# A minibinder against a Bacteroidales DUF3791 domain-containing protein

The surface that the binder covers on this DUF3791 domain-containing protein from Bacteroidales is mostly helical, with nonpolar side chains lying among charged and polar ones. The binder is an 87-residue miniprotein. All structures here are computed, and every statement about binding is a prediction drawn from a modelled interface, not a measurement.

Target sequence: MNSDILRDKAEYLMSLISHFAERNGLSVPQAYRYVKRYGGICLVDEHYDIMHTLSFTDALGSMTMYMKRQGGAVG

Starting binder sequence: SKKKSPVERLEEFLKKVVYLDEDADEDEDDEERDRRIFYKYGKKMGELIEEESEKQIKELLKVLKKYMSPSFAEWIIDLALYLKRRQ

The predicted pose of the binder on its target:
């Protein structure tokens, strides 16, 4: 059963979204909607193995740049 | 002796982190509170919510709305359901 991995992914996502909100002057709900809309949730879910081995700053930057490539304007 | 329900466990946790956390500023506003809960306690809250079935996770929304802004509570539940479905 992979419940430990699911919980770790959820915590990681919640951290990334929170810091994205803080860094960009958004509320957490605004950040969540943006991150979901521009593929950030899927990115983290599918690439967790690699992303969580990066520094947090690098992971946040990678997610931000990815979302810009998907059409987002933030960051 | 009886194991507490998911609703009871989540509510006890939220009372602690919202009302009894020594790191909370006396004058924090709703956004500051929601950020503090998320930064400090996101993993534990996620574990409490994620351990439940999808149906039960939806029921926990009412509990969350007692302790945080409605849109923040809705966001947490939506994220939990999203991640659970993608397992």

Each candidate is made from, and compared with, the best design so far, called the baseline.

## Binder helices 2 and 4

Against the target, Arg35Thr makes for a worse predicted binder. A long, positive side chain in helix 2 becomes a short, branched one less suited to a helix. Neither this candidate nor the starting design can be placed reliably on the target, so contacts offer no explanation.

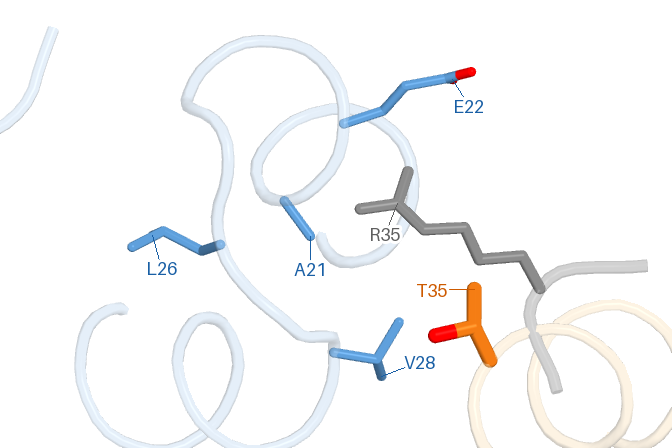
Arg35Thr is shown with the old side chain in gray, the new one in orange, and target Ala21, Glu22, Leu26 and Val28 in blue. Only one of the repeated predictions is pictured each time, with dashes for its possible hydrogen bonds; the text follows the consensus of the predictions, so the two can differ.

Following Asp78Leu, the binder is expected to hold the target less tightly. Helix 4 loses a carboxylate capable of hydrogen bonds and salt bridges, though the placement is too uncertain to identify a lost partner.

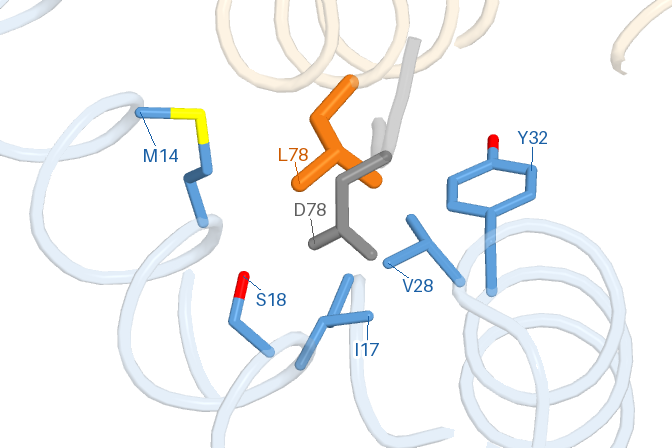
Asp78Leu is shown near target Met14, Val28 and Tyr32, with the old binder laid onto the new pose.

The model suggests that Glu31Gly + Tyr82His hinders recognition of the target. Glycine may loosen helix 2, and histidine offers a smaller, more polar ring on helix 4. No dependable complex emerges, and the two effects cannot be separated.

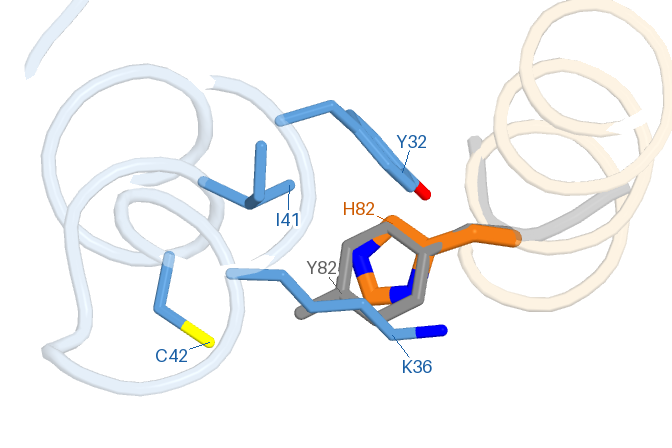
Tyr82His is shown with target Tyr32, Lys36, Ile41 and Cys42.

The computed verdict on Phe38Trp is reduced binding. The aromatic side chain on helix 2 grows, but its contacts are uncertain both before and after.

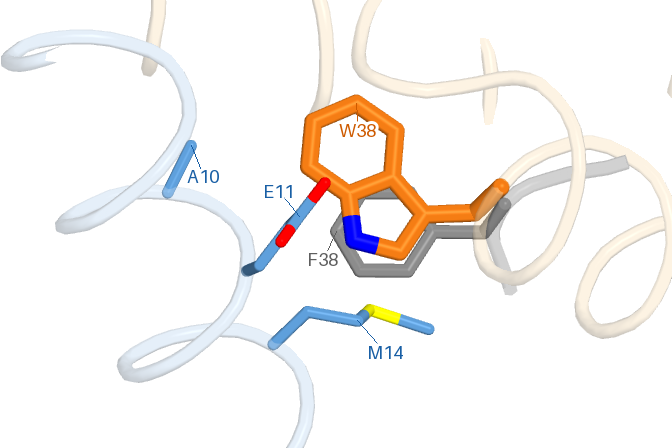
Phe38Trp is shown near target Ala10, Glu11 and Met14, with the old binder laid onto the new pose.

Upon Glu47Leu, the complex is predicted to form about as readily. Exchanging this helix 2 charge for a nonpolar group leaves the placement unresolved, and the starting design remains the baseline.

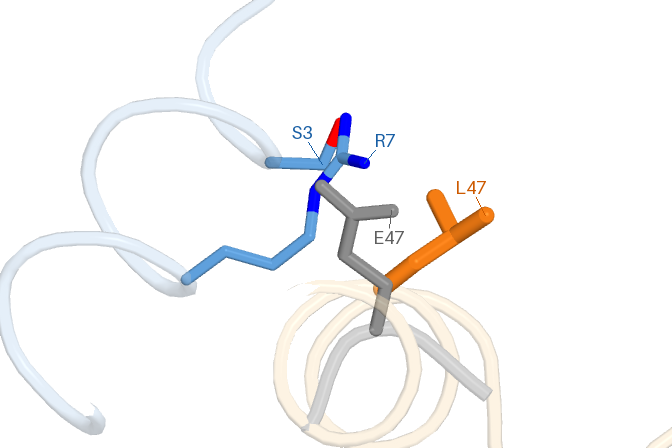
Glu47Leu is shown near target Ser3 and Arg7, with the old binder laid onto the new pose.

Leu79Met makes for a worse binder in the model. A branched side chain on helix 4 becomes longer and more flexible, again with no trustworthy contacts to interpret.

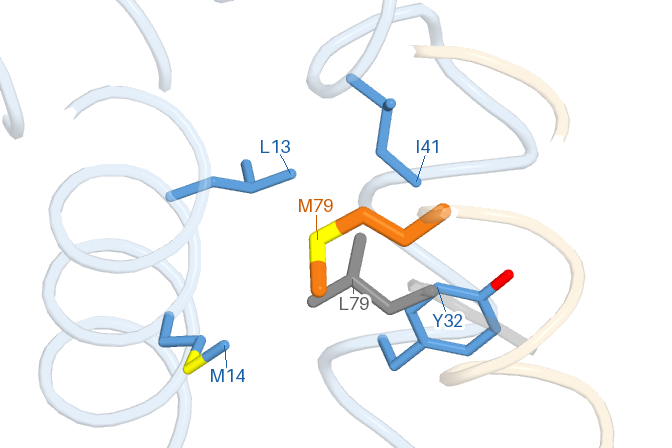
Leu79Met is shown with target Leu13, Met14, Tyr32 and Ile41.

## Around target Met14, Val28 and Tyr32

Following Phe38Ile, the binder is predicted to bind more tightly. It now takes a well-defined position, with Ile38 against target Met14. The smaller hydrophobic side chain may be easier to accommodate in this version of the interface. This candidate becomes the baseline.

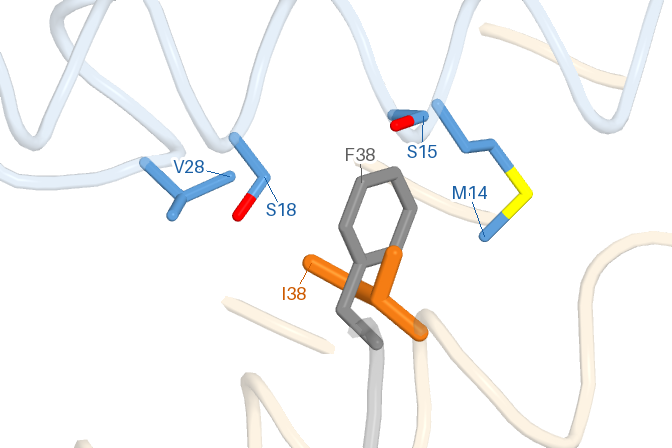
Phe38Ile is shown with target Met14, Ser15, Ser18 and Val28.

The model suggests that Leu79Tyr hinders recognition. Binder Leu79 rests against target Tyr32 and Ile41 and makes a backbone hydrogen bond to Tyr32. With tyrosine the defined placement is lost, perhaps because the ring is too bulky for this site.

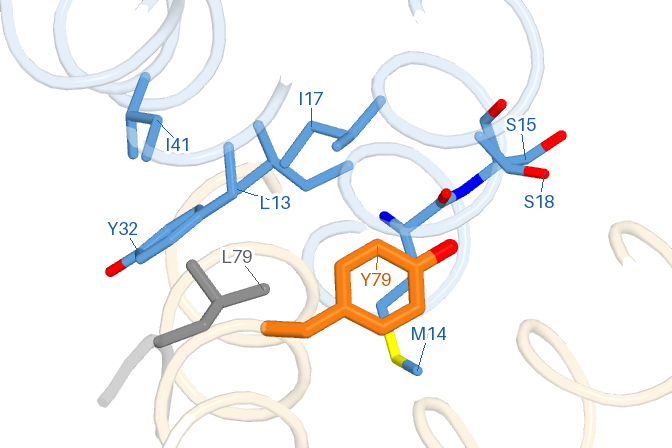
Leu79Tyr is shown near target Leu13, Met14, Tyr32 and Ile41, with the variant laid onto the earlier design's pose.

The verdict on Tyr82Trp is improved predicted binding. Tyrosine touches target Lys36 and Ile41, whereas tryptophan spans Ile41, Cys42 and Asp45, and binder Trp75 gains contact with target Ile17. Helix 4 may sit better as a result. Trp82 is carried forward.

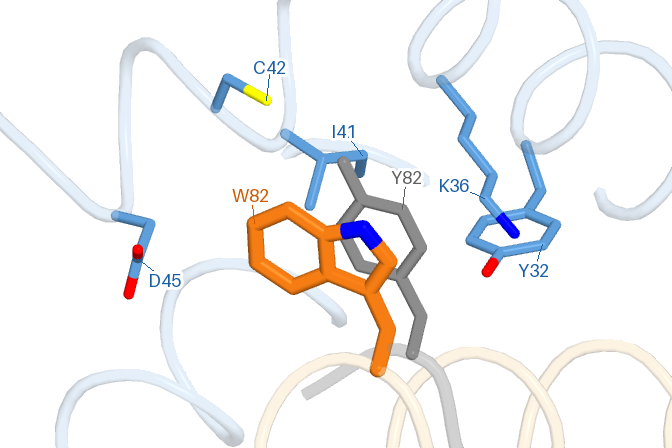
Tyr82Trp is shown with target Lys36, Ile41, Cys42 and Asp45.

Upon Ile38Phe, the modelled complex forms far less readily. Isoleucine lies against target Met14, while restoring the ring leaves the binder without a reliable position. Phenylalanine apparently fits poorly in this background, so Ile38 stays.

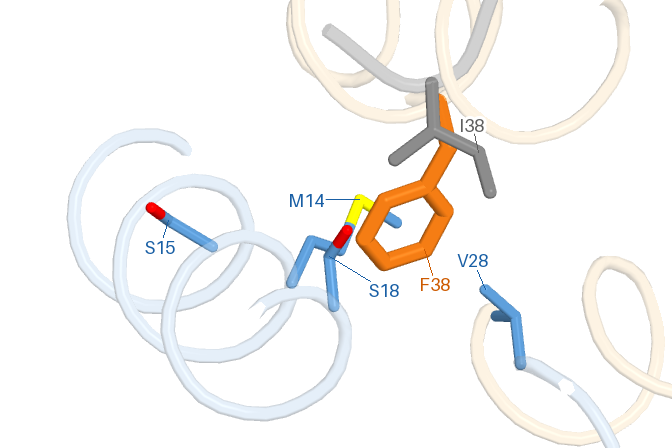
Ile38Phe is shown with target Met14, Ser15, Ser18 and Val28.

Against the target, Tyr39Leu + Phe72Tyr + Trp75Met makes for a far better predicted binder. On helix 2, Leu39 meets target Ser15 and Ser18, where tyrosine has no lasting contact. On helix 4, Tyr72 keeps phenylalanine's contacts with target Val28 and Pro29. Met75 retains target Met14, Val28 and Tyr32 but gives up Ile17 and Pro29, and binder Leu79 exchanges target Ile41 for Met14. Slimmer side chains may let the helices settle more closely, although no single replacement can be credited. All three enter the baseline.

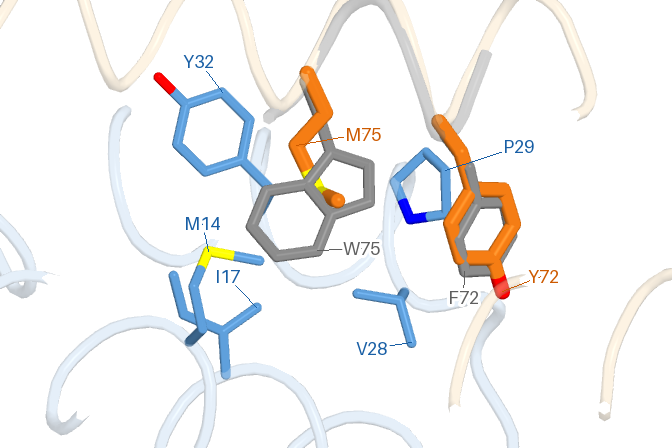
Trp75Met + Phe72Tyr is shown with target Met14, Ile17, Val28, Pro29 and Tyr32.

Following Ile38Phe on this baseline, the binder is expected to bind more tightly. Isoleucine touches target Met14 and Val28, and the ring also reaches Ile17 and Ser18. Binder Tyr41 gains target Met14, and binder Glu51 forms a salt bridge with target Arg7. Binder Met75 trades target Met14 for Pro29, while binder Leu83 leaves target Ala10.

Phe38 is carried forward. Because the same replacement is strongly unfavorable without the three preceding changes, they plausibly make room for the ring.

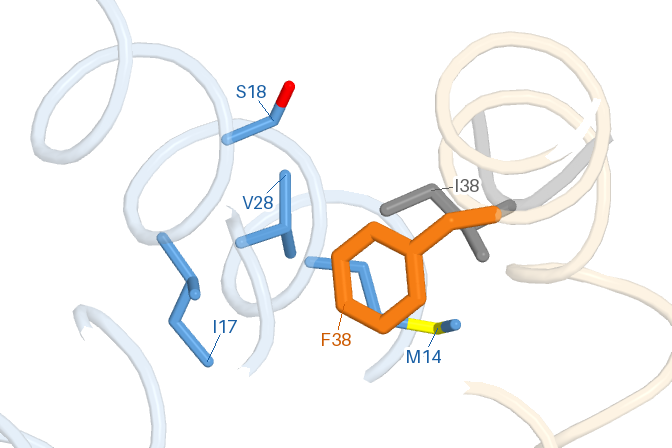
Ile38Phe is shown with target Met14, Ile17, Ser18 and Val28.

The model suggests that Tyr41Leu + Trp82Ile enhances recognition. Leu41, on helix 2, only grazes target Met14, which tyrosine rests against. Ile82 keeps target Lys36 and Ile41 but releases Cys42 and Asp45. Binder Arg86 picks up target Cys42, binder Lys43 meets target Arg7, and binder Phe38 loses target Ile17. Reduced bulk may help neighboring residues approach the target, but neither replacement is tested alone. Both are kept.

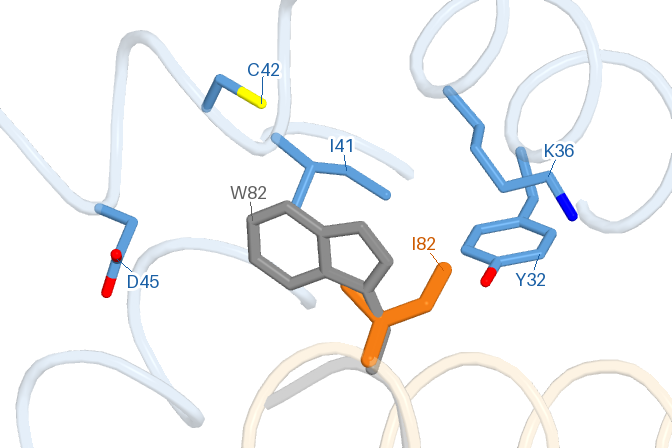
Trp82Ile is shown with target Lys36, Ile41, Cys42 and Asp45.

The computed verdict on Leu79Trp is greatly reduced binding. Tryptophan preserves leucine's packing and backbone hydrogen bond with target Tyr32 and adds Ala10, Leu13 and Met14. However, binder Met45 loses target Ala10 and binder Leu83 loses target Leu13. The large ring seems to gain its contacts by displacing its neighbors, and Leu79 stays.

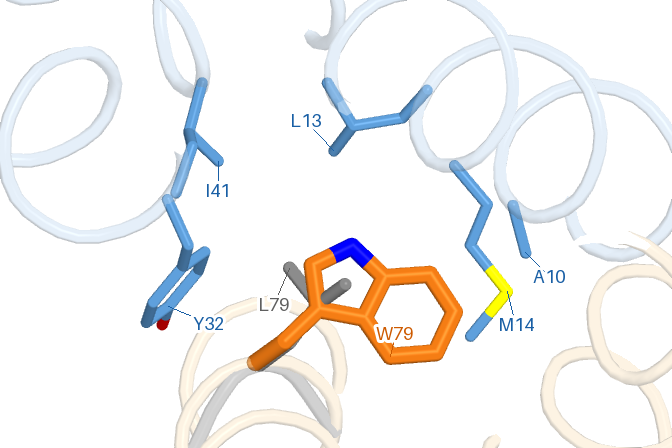
Leu79Trp is shown with target Ala10, Leu13, Met14 and Tyr32.

## Along the target's N-terminal helix

Upon Gly46Ser, the complex is predicted to form about as readily. Glycine, on helix 2, only brushes target Leu6, Arg7 and Ala10, whereas serine sits against Leu6 and Arg7. Binder Glu50 gains target Leu6 and binder Leu79 gains target Met14, but binder Lys43 loses its salt bridge to target Asp8 and its packing with Arg7 and Glu11. These shifts may cancel, and Gly46 is retained.

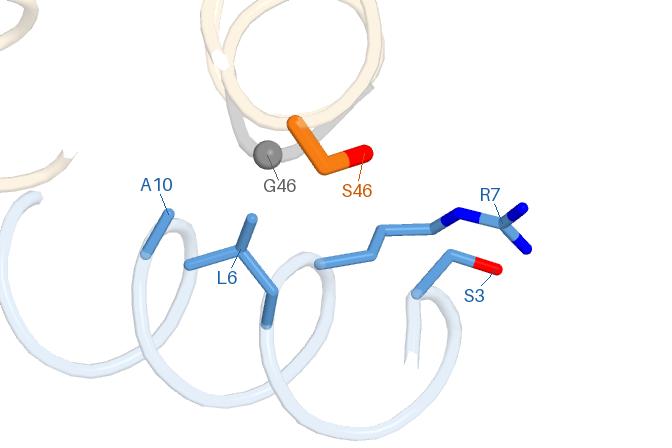
Gly46Ser is shown with target Ser3, Leu6, Arg7 and Ala10.

Leu39Thr makes for an essentially unchanged binder in the model. Leucine covers target Ser15 and Ser18, while the shorter threonine scarcely reaches Ser18. Packing on these small polar residues may contribute little. The baseline keeps Leu39.

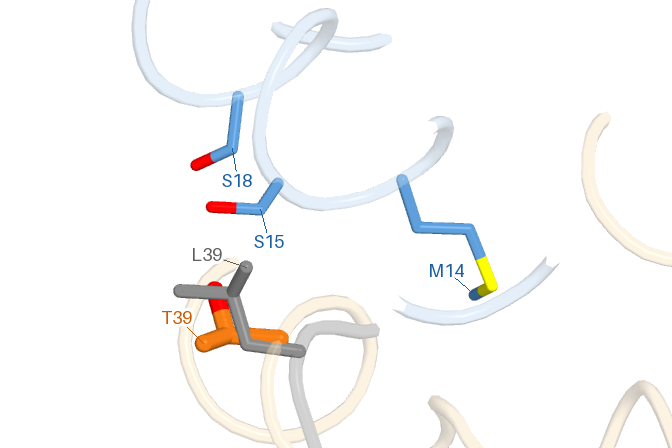
Leu39Thr is shown with target Met14, Ser15 and Ser18.

Following Leu39Phe + Glu51Leu, the binder is predicted to bind far less tightly. Phe39 keeps target Ser15 but not Ser18. Leu51, on helix 2, forfeits the salt bridge to target Arg7 and finds no steady partner. Binder Lys43 also loses its contact with target Arg7 and its salt bridges to Asp8 and Glu11, although binder Leu79 and Leu83 gain target Met14 and Ala10, respectively. Lost charge pairing is a likely cause, but the ring may share responsibility. Neither replacement is kept.

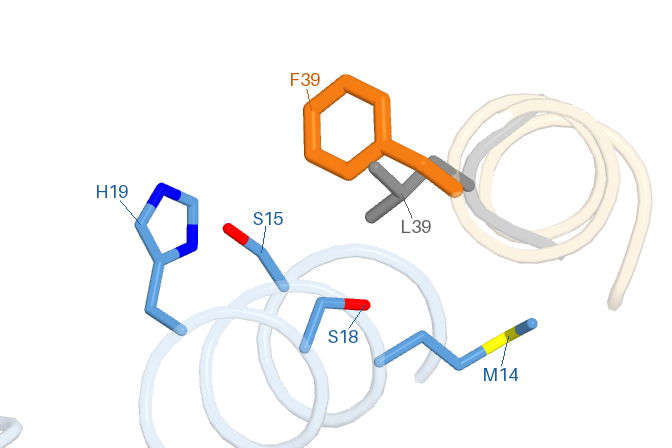
Leu39Phe is shown with target Met14, Ser15, Ser18 and His19.

The model suggests that Met45Leu + Gln87Ser has little effect on recognition. On helix 2, Leu45 keeps target Met14 but loses Ala10, which binder Leu83 takes up, perhaps in compensation. In the binder's terminal loop, Gln87 lies against target Leu6, whereas serine only skims target Met1. The baseline stands.

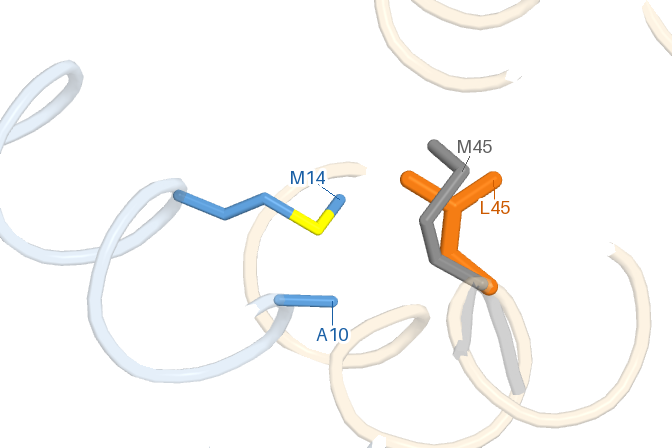
Met45Leu is shown with target Ala10 and Met14.

## The whole interface

The best design overall is the candidate produced by Tyr41Leu + Trp82Ile. It differs from the start by Tyr39Leu + Tyr41Leu + Phe72Tyr + Trp75Met + Tyr82Ile, has a confidently modelled interface, and is predicted to bind far better.

Final binder sequence: SKKKSPVERLEEFLKKVVYLDEDADEDEDDEERDRRIFLKLGKKMGELIEEESEKQIKELLKVLKKYMSPSYAEMIIDLALILKRRQ

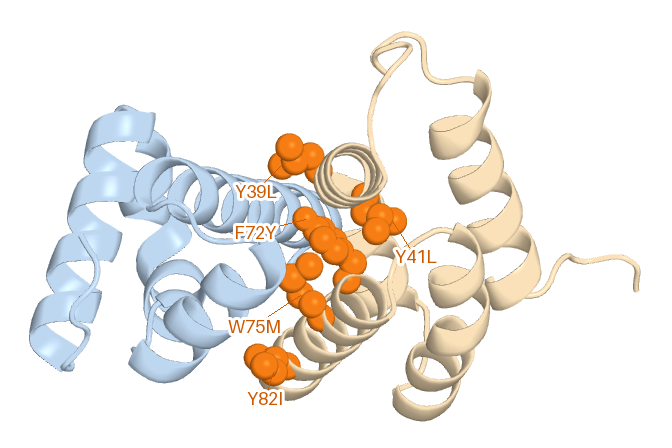
The final complex is shown with the target in pale blue, the binder in pale orange, and side chains that differ from the start as orange spheres.

The predictions favor a hydrophobic center built on binder helices 2 and 4. Phe38 covers target Met14 and Val28, Met45 covers target Ala10 and Met14, and Tyr72, Met75 and Leu79 together cover target Val28, Pro29 and Tyr32. Medium-sized side chains at binder positions 39, 41, 75 and 82 do well in the combinations tested, with threonine also tolerated at 39. Position 38 depends on its surroundings, preferring isoleucine alongside Tyr39, Phe72 and Trp75, but phenylalanine alongside Leu39, Tyr72 and Met75.

Around this center, the predictions favor complementary charges. Binder Lys43 pairs with target Asp8 and Glu11, binder Glu50 and Glu51 with target Arg7, and binder Arg86 with target Asp45 and Glu46. Binder Asp78 pairs with target Lys36 and hydrogen-bonds to target Tyr32. The predictions argue against methionine, tyrosine or tryptophan at binder position 79, leucine in place of Asp78, and removing the Glu51 charge while placing a ring at position 39.